A binder for this site has to cover a largely nonpolar surface with an acidic group set into it. The target is an aspartyl protease from a candidate division KSB1 bacterium, possibly a single domain of the protein, and the binder is a 65-residue miniprotein. All structures and binding effects here come from computation, not measurement.

Target sequence: MQKSDRIDGRFAYGGVLLVPVELNGFGLRFMVDTGAAVCAISRKALDQVVAEPTVQKVTIAPIGTELVTASTLRIDDFVVGGKMQKNMLVTIVDLPPGFQLDGLLGMNFLGKYRFTIEPDTATLILRNIPLKKTK

Starting binder: GIKAIVLGDVSGLSEKQKKKLEKQIKETEKELKKEFEKSGSSQRIFNVRLTVDGIPFNVWFFLYR

In silico complex, binder last:
Amino acid sequence: MQKSDRIDGRFAYGGVLLVPVELNGFGLRFMVDTGAAVCAISRKALDQVVAEPTVQKVTIAPIGTELVTASTLRIDDFVVGGKMQKNMLVTIVDLPPGFQLDGLLGMNFLGKYRFTIEPDTATLILRNIPLKKTK
Amino acid sequence: GIKAIVLGDVSGLSEKQKKKLEKQIKETEKELKKEFEKSGSSQRIFNVRLTVDGIPFNVWFFLYR
């Protein structure tokens, strides 16, 4: 296993895995969420990452007891460990204050790789998916 | 406090299905609040899979003091 495939994280808040993420060069903390189709970023963290966001609206989530239209945007450089995805779709969410958490790392990033979570070491492993050979 | 976040496309749900989802979220909040109070923690995050008419939704619950 290559050292660059390993991302050291930590468990917090009763069992969620937090990992470092770098969006457009800014270091952030994201919660790993294999059940999320699209990554999410807090509105607060977004101000650090994008000065002039181009925002699209989609209907995604209840907030409290109401379903609301949420906004999305594209992040130019989405980096986790040694892996980068360009032009990554990300949903904007409002996270409660006081959590040291900037977003959710979802399947539109994770699904680009063979990912593994090692719970005993709090490690996320991302391996490239081999290209399909035409023989 | 409690905040629930659903990351997914709910546009395919009927109004009846949306109300079922909201009801399940409220019921789940009640259960998690009891567990949170017993934990003694100042902050907890729970991930709960809720199902409406066989359609699964992944819901994050943030509980905090």

The binder presents three strands. The first brings Lys3 to the target's Asp94 and Pro96, and Leu7 to its Leu104. On the second, Ile45 pairs backbone to backbone with the target's Tyr13. On the third, Asn58 and Trp60 hydrogen-bond to the target's Asp33, while Phe62 and Tyr64 lie against its loop around Pro96 and Phe99. This design is the current lead as we begin.

The first step changes glycine 8 to alanine and glutamate 22 to lysine, and is predicted to diminish binding. Lys22, on the binder's helix, reaches the target's Leu67, but the binder settles differently, and its Lys3, Leu7 and Trp60 lose the target's Pro96, Leu104 and Val16 respectively. The new contacts apparently do not repay those losses.

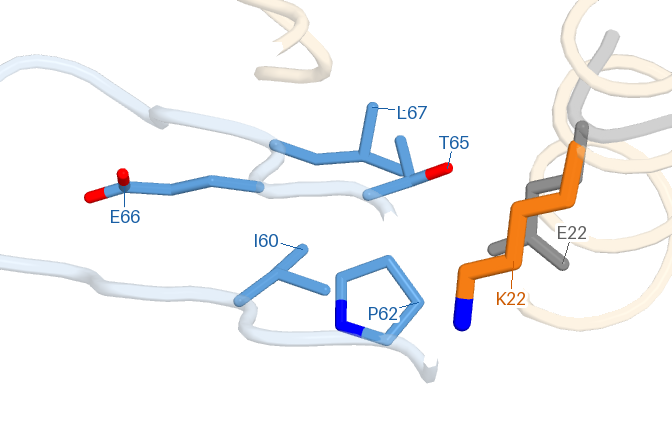
Glutamate 22 to lysine near the target's Thr65, Glu66 and Leu67, with the old side chain gray, the new one orange and target residues blue. Here and below, any dashes link polar atoms that lie close in one sampled model; some don't hold up in repeat predictions, and the text doesn't count them.

Glycine 8 to alanine with valine 10 to isoleucine is predicted to be neutral. Ala8 only grazes the target's Thr59 to Ala61, and the longer Ile10 finds its Leu67. These peripheral contacts seem to add little, and the current lead stays.

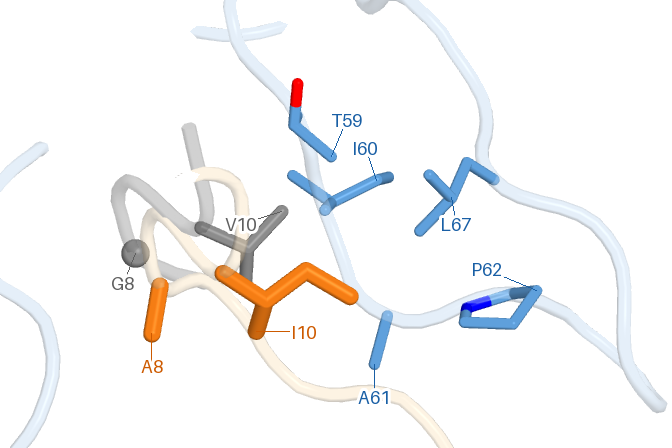
Valine 10 to isoleucine and glycine 8 to alanine beside the target's Thr59, Ile60, Ala61 and Leu67.

With asparagine 58 to histidine and tryptophan 60 to isoleucine, the design is more likely to bind, by the model. His58 keeps the hydrogen bond to the target's Asp33 and also rests against that residue. The binder's Ile60 gives up tryptophan's contacts with the target's Asp33 and Val16 but retains Met31 and Leu104. Perhaps it pays to have one residue serve the acid and a compact neighbor serve the nonpolar patch, though their contributions cannot be separated. This becomes the current lead.

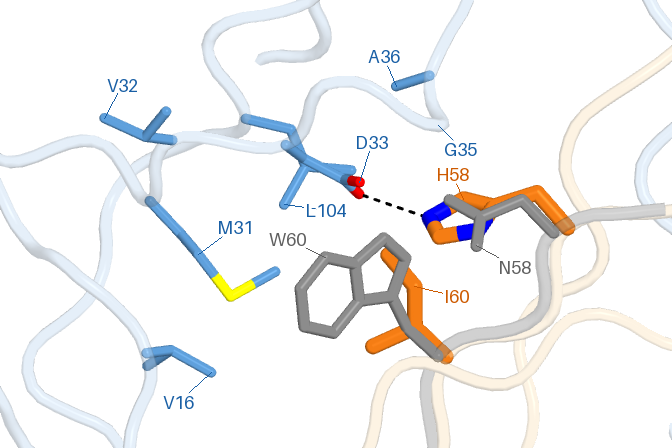
Tryptophan 60 to isoleucine and asparagine 58 to histidine, with the target's Met31, Asp33, Gly35 and Leu104.

Next come glycine 8 to asparagine and glutamate 29 to leucine, for no real change in predicted binding. Asn8 remains at the fringe, the helix loses Glu29's contact with the target's Ile63, and the binder's Lys3 gains a hydrogen bond to the backbone of the target's Asp94. Neither substitution is kept.

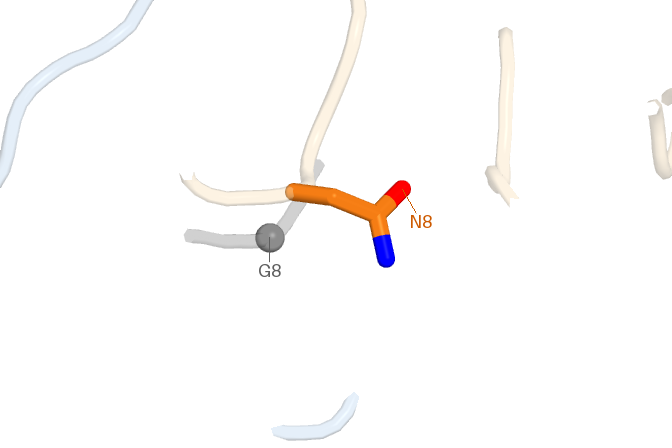
Glycine 8 to asparagine, with no target residue near enough to be drawn.

Alanine 4 to methionine, valine 6 to histidine, histidine 58 to phenylalanine and tyrosine 64 to leucine are together predicted to be strongly deleterious. Phenylalanine has no polar group to offer the target's Asp33, so that hydrogen bond goes. Met4 and His6 lose the target's Ile63 and Ala61, Leu64 loses its Pro96, and the binder's Phe62 slips off its Leu95. Some contacts form elsewhere, but the damage is too widespread to assign to one substitution.

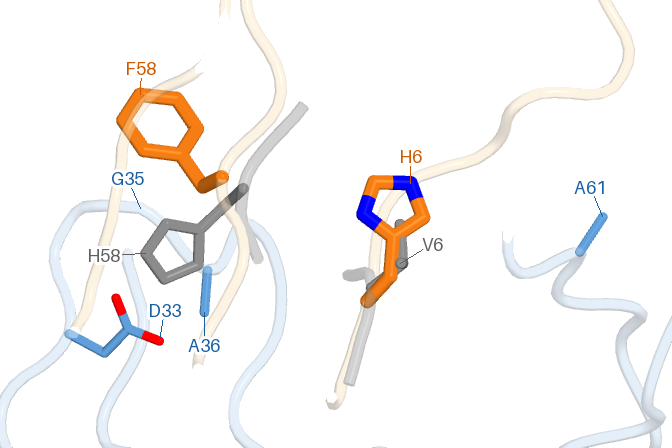
Histidine 58 to phenylalanine and valine 6 to histidine, with the target's Asp33, Gly35, Ala36 and Ala61.

Glutamate 29 to aspartate with phenylalanine 62 to arginine makes the design far less likely to bind, by the model. No reliable placement of the binder emerges. Phe62 had been nestled among the target's Leu95, Pro96, Phe99 and Leu101, and putting a charge in that nonpolar pocket is the likelier cause.

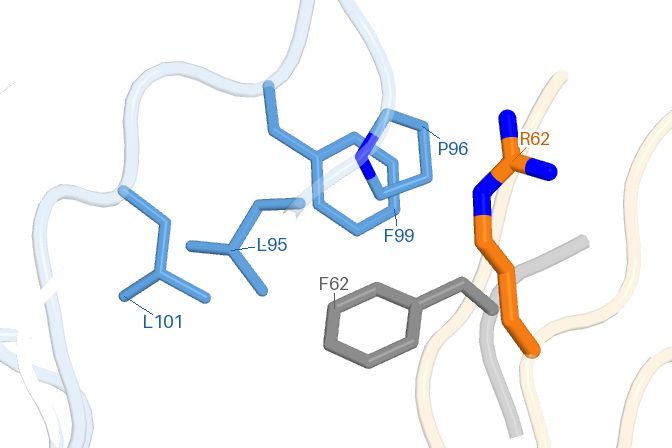
Phenylalanine 62 to arginine, with the target's Leu95, Pro96, Phe99 and Leu101.

The following step combines glycine 1 to serine, glutamate 29 to lysine, asparagine 47 to arginine and histidine 58 to isoleucine, and binding is predicted to diminish. Arg47 forms a salt bridge with the target's Asp33 and a hydrogen bond to its Val32 backbone. However, Ile58 cannot hydrogen-bond to the acid, the binder's Ile60 loses the target's Leu104, and neither Ser1 nor Lys29 engages the target. A salt bridge must pay for stripping water from both charges, which may be why it does not make up the difference.

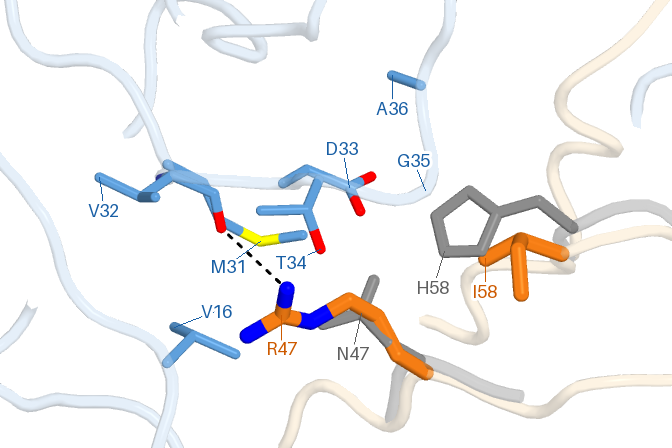
Asparagine 47 to arginine and histidine 58 to isoleucine around the target's Met31, Val32, Asp33 and Gly35.

Valine 6 to histidine plus arginine 44 to glycine is predicted to be deleterious. His6 trades the target's Ala61 for Pro62, Gly44 loses its Gly14, and the binder's Leu7 loses its Ala36. Both substitutions fall in strands, where valine is especially comfortable and glycine is not, so a less stable sheet may contribute.

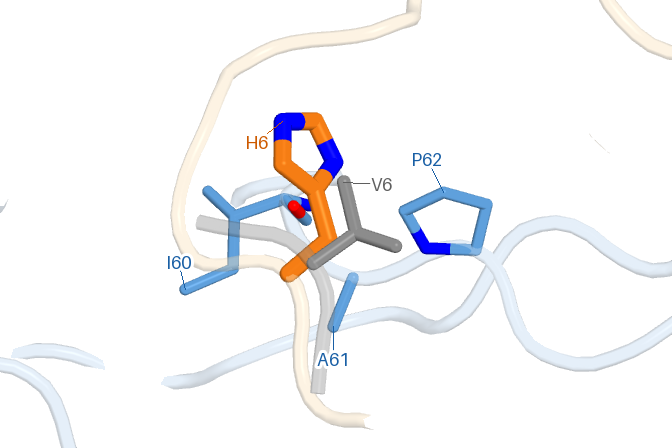
Valine 6 to histidine beside the target's Ile60, Ala61 and Pro62.

Changing isoleucine 60 to glutamine and phenylalanine 62 to tyrosine is predicted to diminish binding sharply. Gln60 gains a hydrogen bond to the target's Asp33 but leaves its Met31, Tyr62 no longer reaches its Leu101, and the binder moves. Both substitutions bring polar groups to nonpolar surfaces, and the extra hydrogen bond evidently cannot compensate.

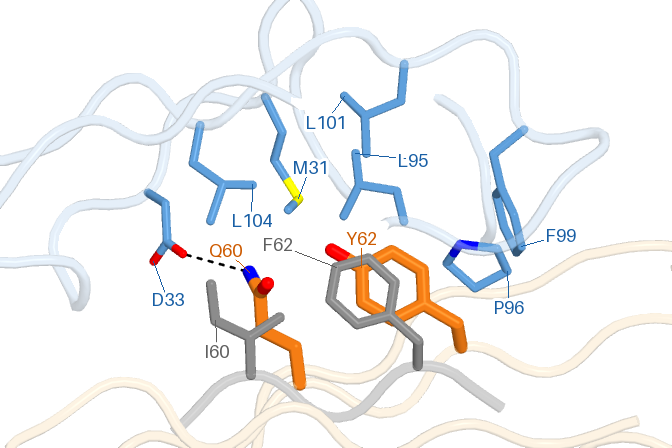
Phenylalanine 62 to tyrosine and isoleucine 60 to glutamine, with the target's Met31, Asp33, Phe99, Leu101 and Leu104.

Leucine 7 to valine, glutamate 22 to arginine, isoleucine 45 to threonine and phenylalanine 62 to methionine leave the design much less likely to bind, by the model. The complex is too uncertain to read new contacts from. Ile45 had filled the space by the target's Tyr13, Val16, Met31 and Phe99, and threonine is smaller and more polar. With the aromatic ring at binder position 62 also gone, two neighboring anchors are plausibly weakened at once.

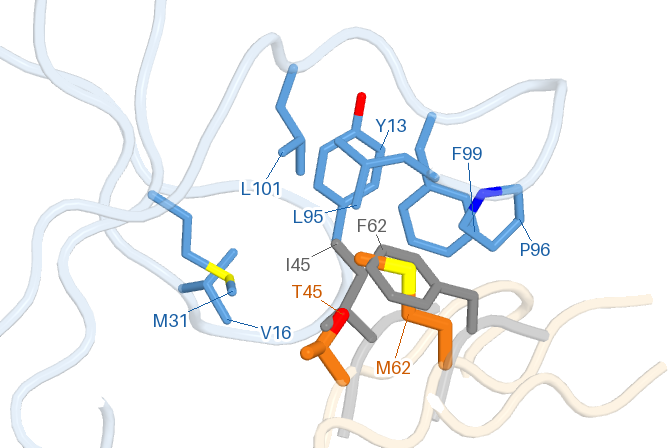
Isoleucine 45 to threonine and phenylalanine 62 to methionine, with the target's Tyr13, Val16, Met31, Phe99 and Leu101.

For glutamate 22 to phenylalanine and phenylalanine 62 to isoleucine, the predicted effect is strongly deleterious. Phe22 settles against the target's Gly64 and Thr65, but Ile62 holds only its Pro96 and Phe99, letting go of Leu95 and Leu101. The binder's Ile60 also loses the target's Met31. Being hydrophobic seems insufficient at position 62, where the pocket probably needs the ring's reach and shape.

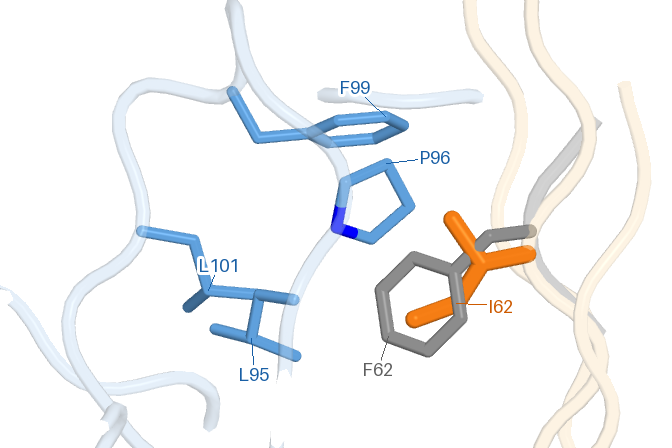
Phenylalanine 62 to isoleucine, with the target's Leu95, Pro96, Phe99 and Leu101.

Glutamate 29 to aspartate and glutamine 43 to arginine come out neutral in the prediction. Arg43 keeps glutamine's contacts and adds a hydrogen bond to the backbone of the target's Pro97, while the shorter Asp29 loses its Ile63. The current lead stands. That Asp29 is tolerated here points further to Arg62 as the trouble in their earlier pairing.

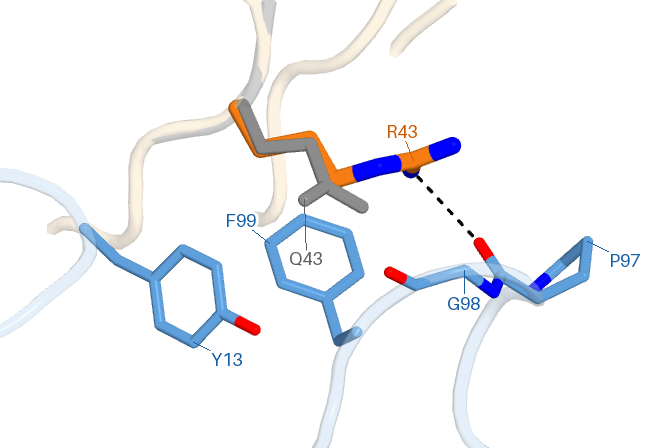
Glutamine 43 to arginine, with the target's Tyr13, Pro97, Gly98 and Phe99.

Valine 10 to isoleucine with asparagine 47 to proline is predicted to boost binding. Asn47 had only skimmed the target's Val16, Met31 and Asp33, whereas proline's nonpolar ring sits against Val16. Ile10 keeps the target's Leu67 but not Thr59, and the binder's His58 now also touches the target's Ala36. Ile10 appeared in an earlier neutral step, which hints that proline matters more, though the background differed. Both substitutions enter the current lead.

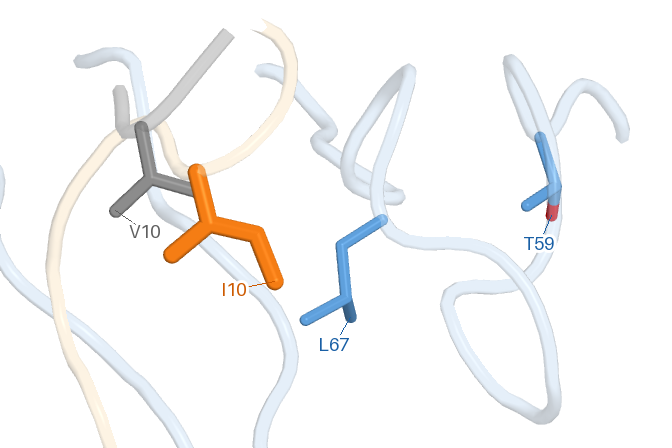
Valine 10 to isoleucine beside the target's Thr59 and Leu67.

Isoleucine 5 to histidine, glycine 8 to alanine, glutamate 22 to lysine and phenylalanine 57 to valine are jointly predicted to be beneficial. Where Ile5 hardly met the target, His5 hydrogen-bonds to its Asp94 backbone and lies against Asp94 and Pro96. Lys22 meets the target's Gly64 and Thr65, Ala8 stays marginal, and Val57 remains off the interface. The binder's Ile10 gains the target's Ala61, while its Lys3 and Arg44 lose the target's Pro96 and Gly14. His5 is an attractive explanation but is not isolated. All four are carried forward, including the Ala8 and Lys22 pair that was predicted to hurt the starting design, so context appears to matter.

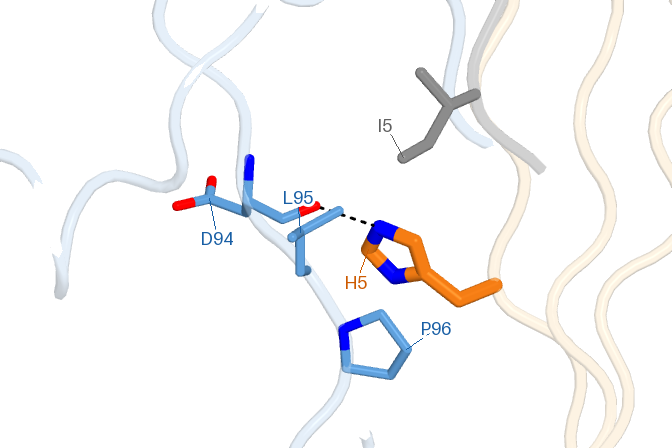
Isoleucine 5 to histidine by the target's Asp94, Leu95 and Pro96, with the old binder laid onto the new pose.

With histidine 5 to methionine, alanine 8 to valine, isoleucine 10 to valine and tyrosine 64 to valine, the design is less likely to bind, by the model. Met5 keeps the target's Pro96 but loses the hydrogen bond to its Asp94, and Val64 no longer reaches its Pro96 or Phe99. Val8 makes no lasting contact, and Val10 swaps the target's Ala61 for Leu67. The weakened hold on the target's Asp94 to Phe99 loop probably explains much of the result.

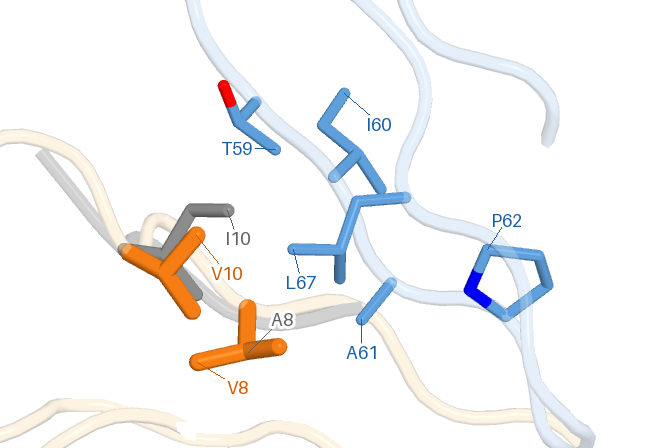
Isoleucine 10 to valine and alanine 8 to valine near the target's Ile60, Ala61 and Leu67.

Leucine 7 to glutamate and isoleucine 10 to valine are predicted to diminish binding. Leu7 had rested on the target's Val93, whereas glutamate only brushes it and brings a negative charge near the target's Asp94. Val10 loses the target's Ala61. Lost nonpolar contact and charge repulsion could both contribute.

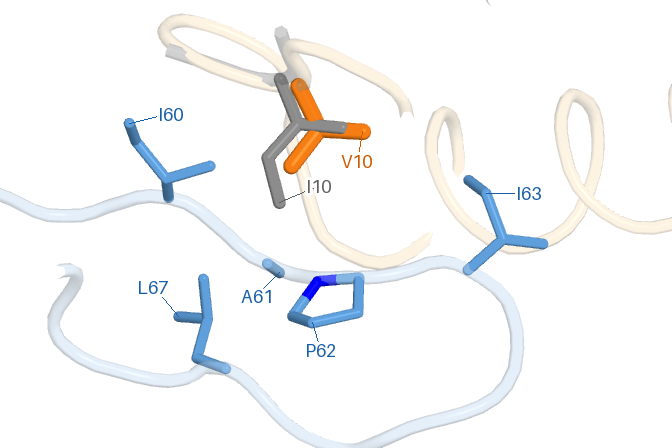
Isoleucine 10 to valine beside the target's Ile60, Ala61, Pro62 and Leu67.

Isoleucine 45 to tyrosine with phenylalanine 62 to valine is predicted to be severely deleterious. The model cannot place the binder with confidence, so any explanation rests on the old contacts. Tyrosine may crowd the space by the target's Val16 and Met31, while valine is probably too short to reach its Leu95 and Leu101.

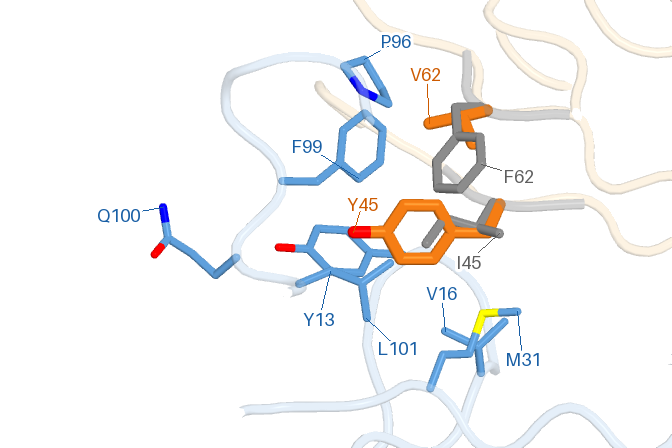
Isoleucine 45 to tyrosine and phenylalanine 62 to valine near the target's Tyr13, Val16, Met31, Phe99 and Leu101, with the variant laid onto the earlier design's pose.

The best design overall is therefore the lead that acquired His5. It differs from the start by His5, Ala8, Ile10, Lys22, Pro47, Val57, His58 and Ile60. By the model, it is far more likely to bind than the starting design, and its interface is predicted with confidence.

Final binder: GIKAHVLADISGLSEKQKKKLKKQIKETEKELKKEFEKSGSSQRIFPVRLTVDGIPVHVIFFLYR

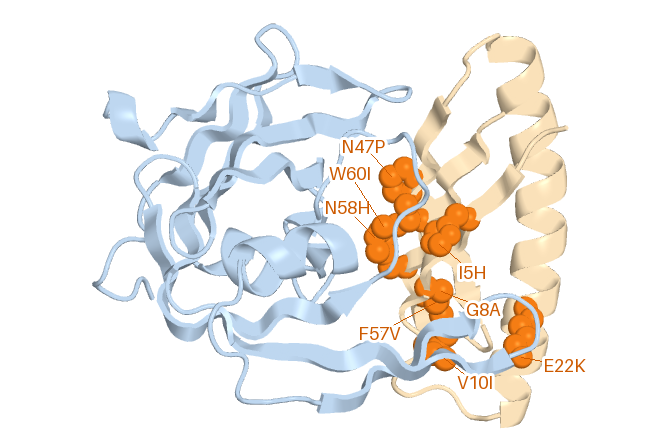
The whole final complex, with the target pale blue, the binder pale orange and side chains that differ from the start as orange spheres.

The predictions favor a closely fitted nonpolar core with a few well-placed hydrogen bonds. The binder's Phe62 fills the pocket formed by the target's Leu95, Pro96, Phe99 and Leu101, and every design that replaces it fares far worse, although it is never changed alone. Beside it, the binder's Ile45 pairs with the target's Tyr13 backbone and covers its Val16 and Met31, and the binder's Ile60 covers the target's Met31 and Leu104. Tyr64, Pro47, Leu7 and Ile10 extend the binder's nonpolar coverage.

For polar contacts, the predictions favor histidine at binder position 58 for the target's Asp33, histidine at 5 for its Asp94 backbone, and glutamine or arginine at 43 for its Gly98 backbone. Binder positions 8 and 29 appear comparatively tolerant. The predictions argue against charged, polar or smaller side chains in the core, a purely nonpolar residue at 58, and giving up fitted hydrophobic contact for an extra hydrogen bond or salt bridge.